The target is an archaeal metallopeptidase domain-containing protein.

Target sequence: MTIGTNQRRLSSSENFDEVFELVKTATEQSLGKHRAGLTLVLGDIPNSVGAFHEMGSNAIVMNRNLLKIIERLAKSRTSKNAYVFMILLHEYLHSLGYTDDRQVRLLGKRITNEFLGGKHIAAEMAVRPLDQFFPDLPKYSVFRDKGQFETIRRFDSSSTPYIA

Starting binder sequence: MMTIAEILREADRLGARLDDSSFAKANFFFAMEEFREALKERRAENPENAEEYDRAIRRLEDAAERNTGMTIDELQRKFGFL

Predicted starting complex, target first:
């Protein structure tokens, strides 16, 4: 697949599993590594944290409140999908055994450059603070919400749309 | 903005409510990391009070280790995040 085709696939993605398939494809093309069996959970965590993966688990947890804020602030589907690609790629790399955050950020930038091209916004999101891309982001997130979490039941299915 | 006393009280409160769930452990760690970074930033901006901030940071590290058996740095390695 060419870089241009990959860019169009990302910008046209309509759900988490379509973006995640691109993350897995990009990682396999770059590193020759893959993993299956991950579950995506949307949860309440501090807005300074976009997502996490507990090492040894089968889950990626995304910050649902921050995702809603990004969806509102993003000026295009391309920007929203770039955010989702970057954050899933980062946690996917952790799930493959890369524990060092600096290494994962640089590796994520490299993989994204190879897959989407060096001018794509997702490559810079991998290594730059998020507020450079969404300047109206709330600056405060020390306390936790008591909201609920949602398991994305069809994470490996194209039928699960992006839902607030 | 939380005071040093409020930060330490909140660290104790979160530790007391900690359970075995991945969610609670992750949220405890994220709070500890955020509190530590806030104290370090204030220390840098208030060098005349550095000893007070250093004591607060040490108490925060002790709380993390007491409640989880791990330092904040060790917790950071356990929870890959962005």
């Amino acid at each position: 697949m060419t870089i241009g085709t990959n860019q169009r696939r990302l910008s046209s993605s309509e759900n988490f599993d379509e973006v995640f398939e691109l993350v897995k494809t990009a990682t396999e093309q770059s590193l020759g590594k893959h993993r299956a069996g991950l579950t995506l959970v949307l949860g309440d965590i501090p807005n300074s944290v976009g997502a996490f993966h507990e090492m040894g688990s089968n889950a990626i947890v995304m910050n649902r409140n921050l995702l809603k804020i990004i969806e509102r602030l993003a000026k295009s589907r391309t920007s929203k999908n770039a955010y989702v690609f970057m954050i899933l790629l980062h946690e996917y790399l952790h799930s493959l055994g890369y524990t060092d955050d600096r290494q994962v950020r640089l590796l994520g930038k490299r993989i994204t450059n190879e897959f989407l091209g060096g001018k794509h916004i997702a490559a810079e999101m991998a290594v730059r603070p998020l507020d450079q891309f969404f300047p109206d982001l709330p600056k405060y997130s020390v306390f936790r919400d008591k909201g609920q979490f949602e398991t994305i039941r069809r994470f490996d299915s194209s039928s699960t749309p992006y839902i607030a | 903005m939380m005071t040093i006393a409020e930060i330490l009280r909140e660290a104790d409160r979160l530790g007391a409510r900690l359970d075995d769930s991945s969610f609670a452990k992750a949220n405890f760690f994220f709070a500890m990391e955020e509190f530590r970074e806030a104290l370090k930033e204030r220390r840098a901006e208030n060098p005349e009070n550095a000893e007070e901030y250093d004591r607060a940071i040490r108490r925060l590290e002790d709380a993390a280790e007491r409640n989880t058996g791990m330092t904040i740095d060790e917790l950071q390695r356990k929870f890959g995040f962005l």

All structures and effects on binding described here are computed predictions, not laboratory measurements.

## Step 1: Position 30

With Phe30→Met, in the binder's second helix, predicted affinity falls. The phenylalanine ring lies against a hydrophobic patch formed by target Ile45, Pro46, Val49 and Phe52, whereas the mutant cannot be placed reliably on the target. A flexible methionine probably covers this patch less well than a rigid ring. The starting design remains the baseline.

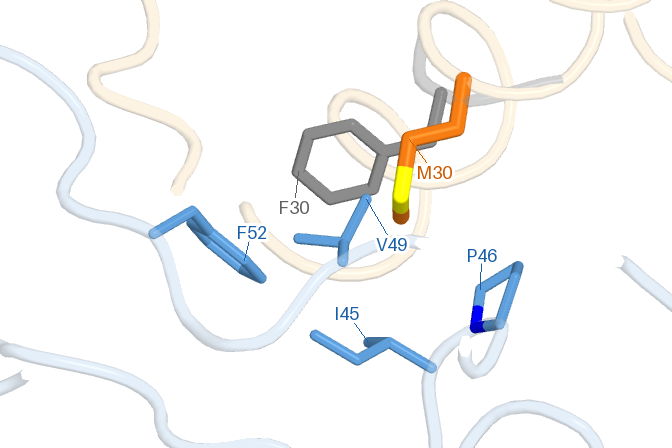
Phe30→Met, with the old side chain gray, the new one orange, and target Ile45, Pro46, Val49 and Phe52 blue. Throughout, dashed lines are the polar contacts of just the one model drawn; the text follows the consensus of the predictions, so the two can differ.

## Step 2: Positions 23 and 82

Phe23→Gly + Leu82→Ile improves predicted binding and becomes the baseline. In helix 2, glycine gives up the ring's contacts with target Gly43, Ile45 and Val61, and the binder shifts. At the binder's C-terminus, isoleucine keeps leucine's backbone hydrogen bonds and its place against target Met86, Ile87 and His90, and here also reaches Arg105. Either mutation could account for the gain.

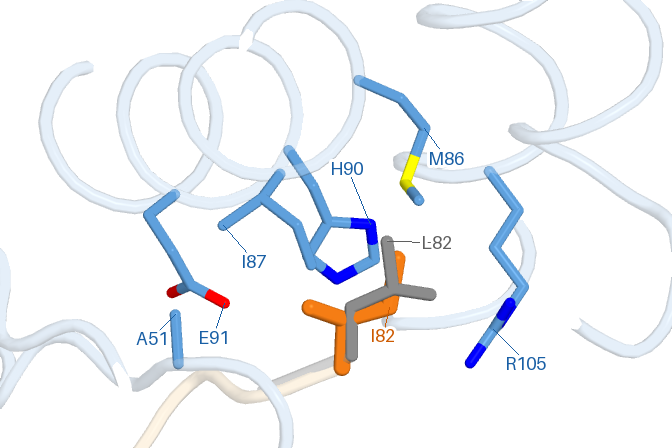
Leu82→Ile among target Met86, Ile87, His90 and Arg105.

## Step 3: Position 80

Gly80→Pro, in the binder's tail, increases predicted affinity and is kept. The backbone hydrogen bond to target His53 survives, and the ring adds packing against target Met55 and His94. Proline also restricts the backbone, which may lower the cost of ordering the tail.

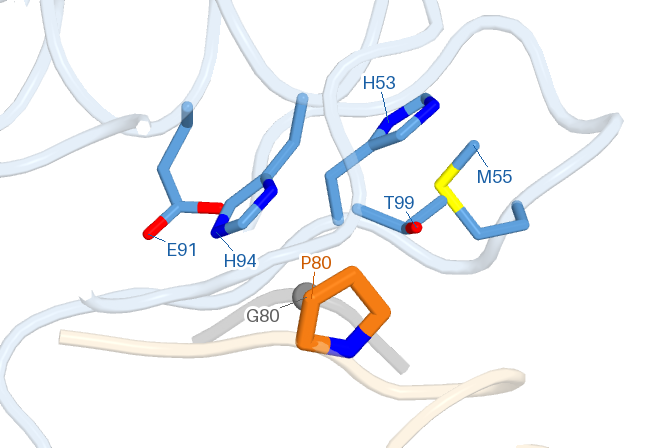
Gly80→Pro beside target His53, Met55 and His94.

## Step 4: Positions 26 and 78

After Ala26→Trp + Lys78→Arg, predicted affinity falls sharply. Arginine, in helix 4, reproduces lysine's contacts with target Glu54 and Met55. Tryptophan retains alanine's contact with target Phe52 and reaches Ile45, but the binder moves and its Asn27 loses a hydrogen bond to the target's Asp44 backbone. The bulky indole may push helix 2 out of place.

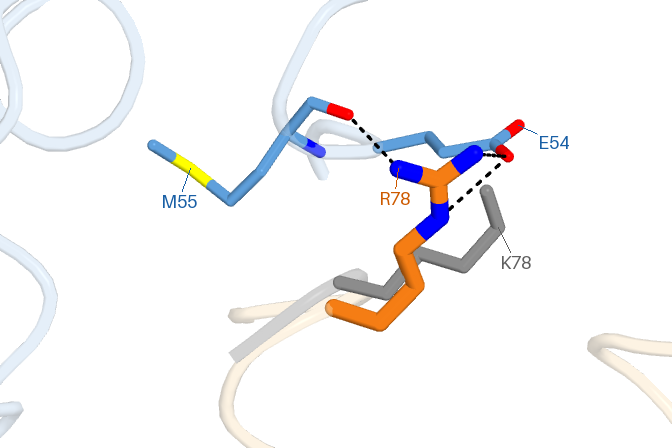
Lys78→Arg near target Glu54 and Met55, with the old binder laid onto the new pose.

## Step 5: Position 78

Lys78→Arg alone leaves predicted binding essentially unchanged, and the baseline keeps lysine. Both cations form a salt bridge with target Glu54 and a backbone hydrogen bond with Met55. This points to the tryptophan as the source of the previous loss.

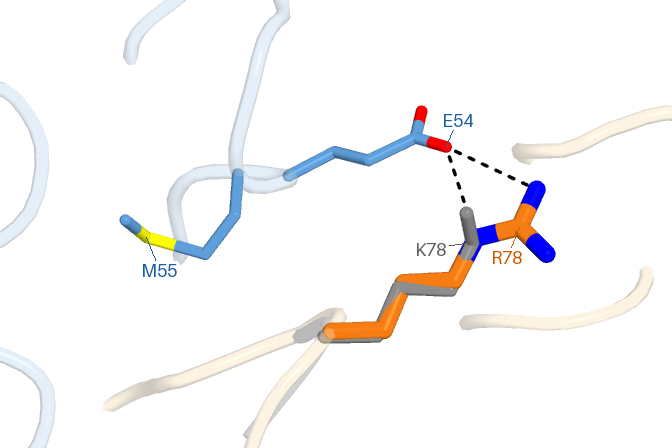
Lys78→Arg with target Glu54 and Met55, the old binder superimposed on the new pose.

## Step 6: Positions 27 and 73

With Asn27→Val + Asp73→Glu, predicted affinity rises, and both mutations are carried forward. Valine gives up asparagine's hydrogen bond to target Asp44 and its packing against Ile45, and only grazes the surface. Binder position 73, in helix 4, makes no lasting contact in either form. The contacts do not explain the gain.

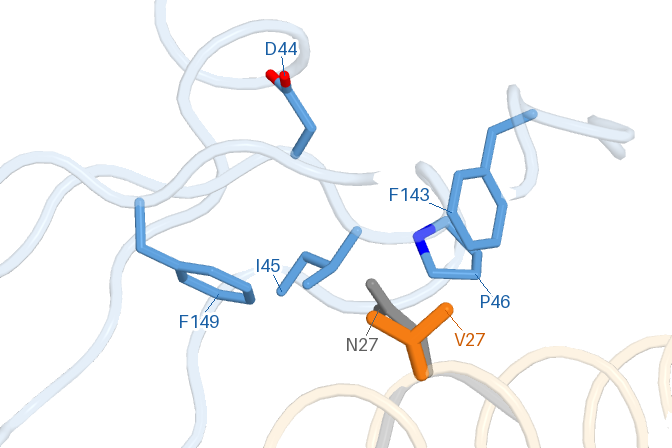
Asn27→Val near target Asp44, Ile45, Pro46 and Phe149.

## Step 7: Positions 29 and 34

Phe29→Leu + Glu34→Asp, both in helix 2, greatly reduces predicted binding. Glutamate spans two target loops, hydrogen bonding to Ser48 and the Ser141 backbone while resting against Tyr140. Aspartate, one methylene shorter, keeps only the Ser48 bond. Binder position 29 has no stable target contact, though leucine there could affect the binder's own packing.

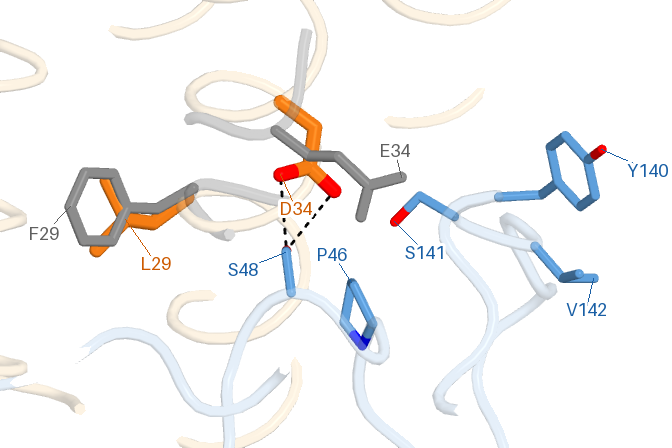
Glu34→Asp and Phe29→Leu, with target Ser48, Tyr140 and Ser141.

## Step 8: Positions 78 and 82

Lys78→Val + Ile82→Asp brings a large decrease in predicted affinity. Valine cannot form the salt bridge with target Glu54. Aspartate hydrogen bonds to target His90, but loses isoleucine's packing and its backbone pairing with Gly50 and Ala51, and puts a negative charge near target Asp101. Binder Pro80 also loses its backbone bond, suggesting that the disturbance spreads along the tail.

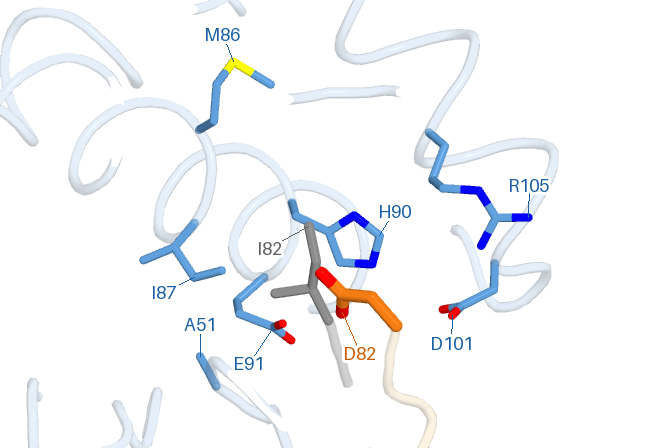
Ile82→Asp among target Met86, Ile87, His90 and Asp101.

## Step 9: Positions 38, 42 and 81

With Ala38→Leu + Arg42→Gln + Phe81→Ala, predicted binding is improved, and all three join the baseline. In helix 2, leucine offers target Tyr140 a larger nonpolar surface than alanine does, and binder Glu41 now meets the same ring; position 42 stays out of contact. In the tail, Ala81 loses target Val49 but still touches Phe52, and its backbone hydrogen bonds to His90. The contributions cannot be separated.

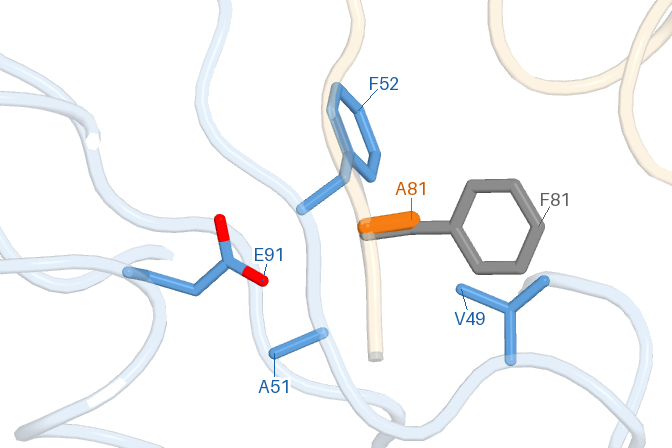
Phe81→Ala beside target Val49, Ala51 and Phe52.

## Step 10: Positions 22 and 34

Ser22→Asp + Glu34→Arg makes predicted affinity fall steeply. Serine, in helix 2, hydrogen bonds to target Glu54, whereas aspartate confronts it with a like charge. Arginine still touches target Ser48 but makes none of glutamate's hydrogen bonds, and binder Leu38 and Glu41 lose interactions with target Lys139 and Tyr140. Both mutations plausibly contribute.

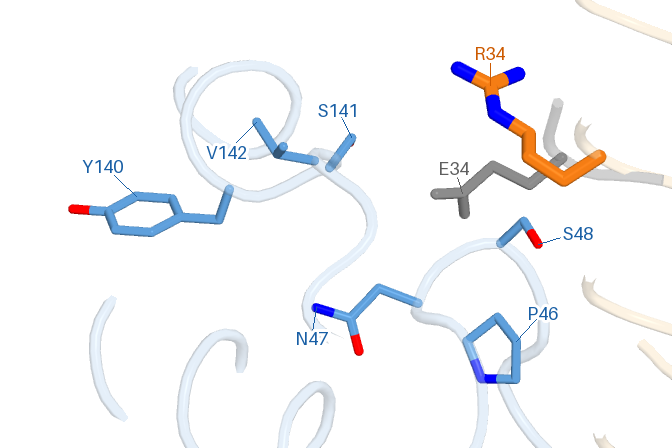
Glu34→Arg with target Ser48, Tyr140 and Ser141.

## Step 11: Positions 37, 41 and 81

Under Glu37→Ser + Glu41→Tyr + Ala81→Val, predicted affinity decreases. Binder Glu37 has only a glancing contact to lose. Tyrosine at 41 stays against target Tyr140 but lacks glutamate's hydrogen bond to it and the salt bridge to Lys139, a likely cost. Valine adds contact with target Val49, though its own effect is unresolved.

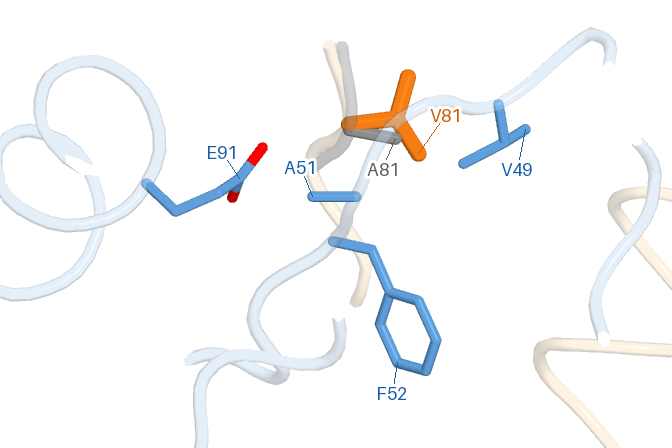
Ala81→Val beside target Val49 and Phe52.

## Step 12: Positions 10 and 34

Glu10→Phe + Glu34→Leu strongly reduces predicted binding. No reliable bound arrangement emerges, so any explanation is tentative. Leucine's side chain cannot hydrogen bond to target Ser48 or Ser141, and the phenylalanine replaces a helix 1 residue with no persistent target contact.

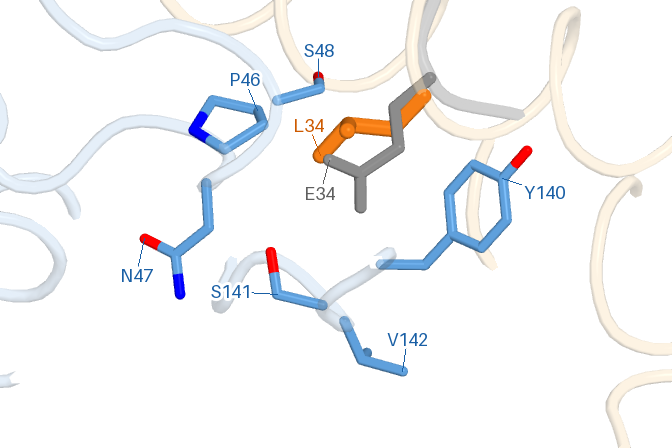
Glu34→Leu near target Ser48 and Ser141, with the variant laid onto the earlier design's pose.

## Step 13: Positions 78 and 82

With Lys78→Tyr + Ile82→Thr, predicted affinity falls. Tyrosine keeps the backbone bond to target Met55 but loses Glu54. Threonine preserves isoleucine's backbone bonds and adds a hydrogen bond to target Glu91, yet no longer packs against Ala51 or Met86. The new polar contact apparently cannot offset the combined losses.

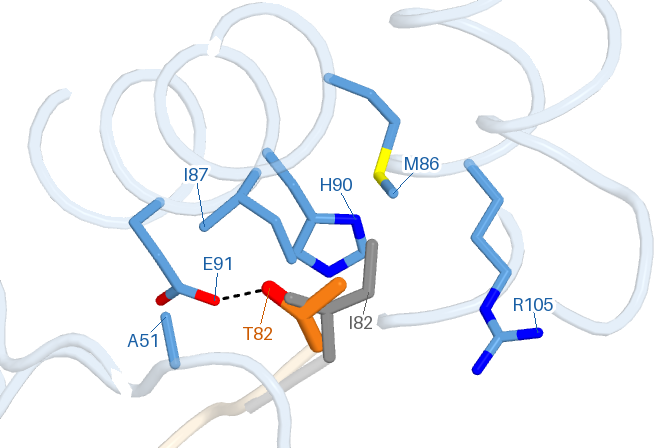
Ile82→Thr among target Ala51, Met86, His90 and Glu91.

## Step 14: Positions 30 and 79

Following Phe30→Tyr + Phe79→Leu, predicted binding is much reduced. Tyrosine meets the same target residues as phenylalanine, while leucine, in the tail, retains target Phe52 but loses Glu54. The binder shifts, and its Ser22 also lets go of Glu54. The added hydroxyl, the lost ring or both may upset the fit around target Phe52.

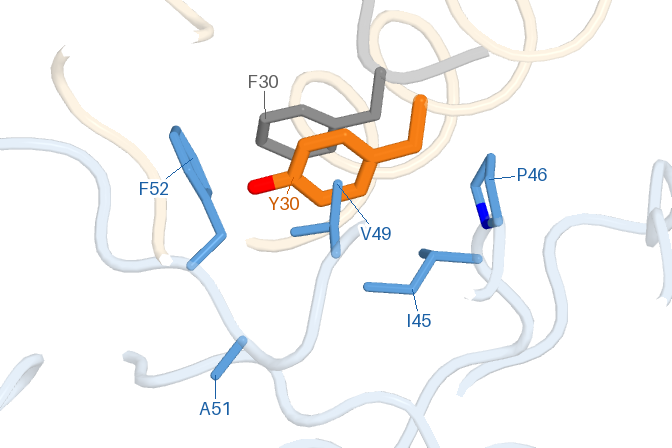
Phe30→Tyr with target Pro46, Val49 and Phe52.

## Step 15: Positions 34, 46 and 78

Glu34→Asp + Asn46→Asp + Lys78→Arg decreases predicted affinity. Binder Asp34 holds target Ser48 but not Tyr140 or Ser141, and binder Glu41 loses its salt bridge. Position 46 lies in a binder loop without stable target contact, and Arg78 is neutral in step 5, so suspicion falls on position 34.

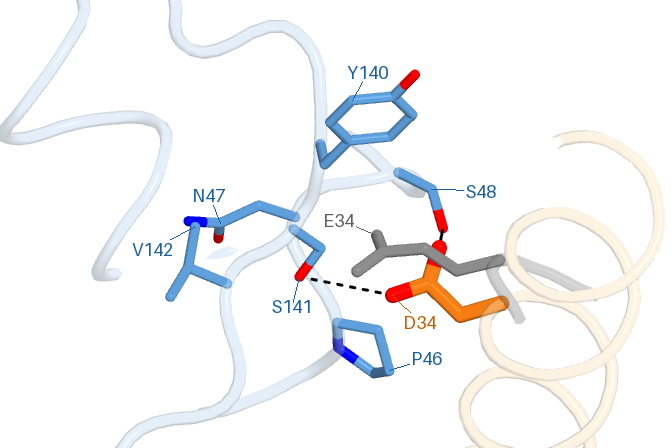
Glu34→Asp near target Ser48, Tyr140 and Ser141.

## Step 16: Positions 34 and 77

With Glu34→Asp + Arg77→Gln, predicted binding is reduced. Either residue at 77, in helix 4, only brushes target Met55. Aspartate gains contact with target Phe143 but again loses Tyr140 and Ser141, and the salt bridge to target Lys139 disappears. The shortened acid is the likelier cause.

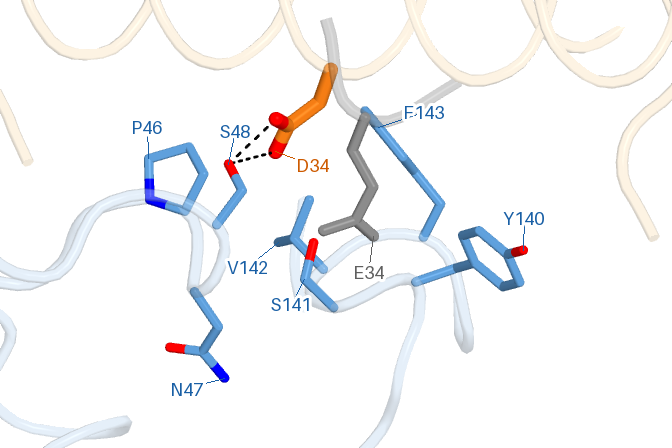
Glu34→Asp with target Ser48, Ser141 and Phe143.

## Step 17: Positions 14 and 81

Leu14→Trp + Ala81→Val lowers predicted affinity. Tryptophan reaches from helix 1 to target Phe149, which leucine does not, and valine adds target Val49. These extra contacts do not explain the loss. Valine also accompanies the decrease in step 11, but is never tested alone.

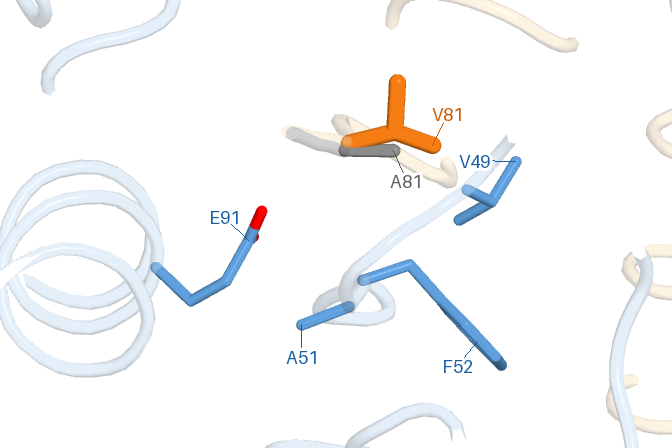
Ala81→Val near target Val49, Ala51 and Phe52.

## Step 18: Position 34

With Glu34→Asp alone, predicted affinity decreases. Aspartate retains only a hydrogen bond to target Ser48, and binder Leu38 parts from target Tyr140. Since the charge is the same, glutamate's reach appears to be what matters. The larger loss in step 7 may reflect Phe29→Leu or the different baseline.

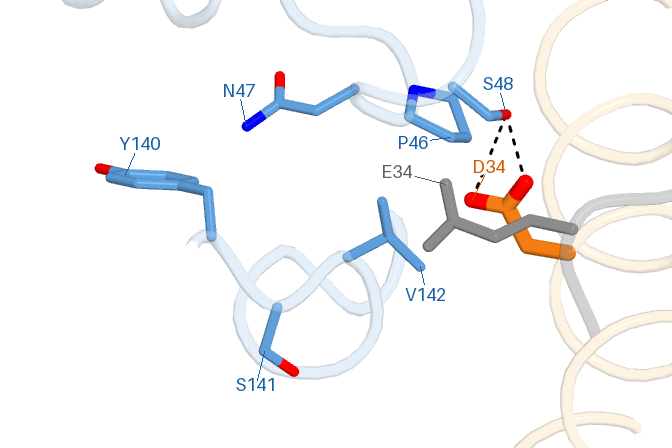
Glu34→Asp beside target Ser48, Tyr140 and Ser141.

## What the target favors

The best design is the baseline set in step 9, with predicted binding greatly improved over the start. It carries Phe23→Gly + Asn27→Val + Ala38→Leu + Arg42→Gln + Asp73→Glu + Gly80→Pro + Phe81→Ala + Leu82→Ile.

Final binder sequence: MMTIAEILREADRLGARLDDSSGAKAVFFFAMEEFRELLKEQRAENPENAEEYDRAIRRLEDAAERNTGMTIEELQRKFPAI

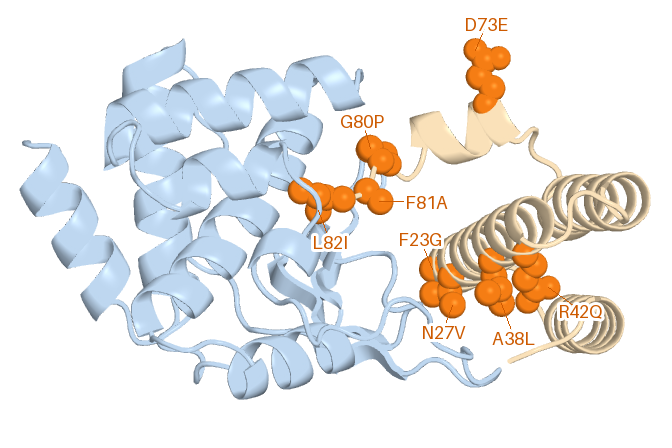
The final complex, with the target pale blue, the binder pale orange and side chains that differ from the start as orange spheres.

Along binder helix 2, the predictions favor a small Ala26 and an aromatic Phe30 against the hydrophobic patch around target Phe52, with a neutral Ser22 hydrogen bonding to Glu54. They favor glutamate at 34, long enough to link target Ser48 and Ser141, followed by nonpolar Leu38 and acidic Glu41 facing target Tyr140 and Lys139.

At the binder's C-terminal end, they favor lysine or arginine at 78 opposite target Glu54, then Phe79, a rigid Pro80, a small Ala81 and a hydrophobic Ile82, with the backbone hydrogen bonded along target Gly50, Ala51, His53 and Met55.

Single mutations support the choices at binder positions 30, 34 and 80; the rest are inferred from combinations. On that evidence, the predictions disfavor a shorter, nonpolar or cationic residue at 34, bulk at 26, replacement of Phe30, polar side chains at 82, and acids beside target Glu54 or Asp101.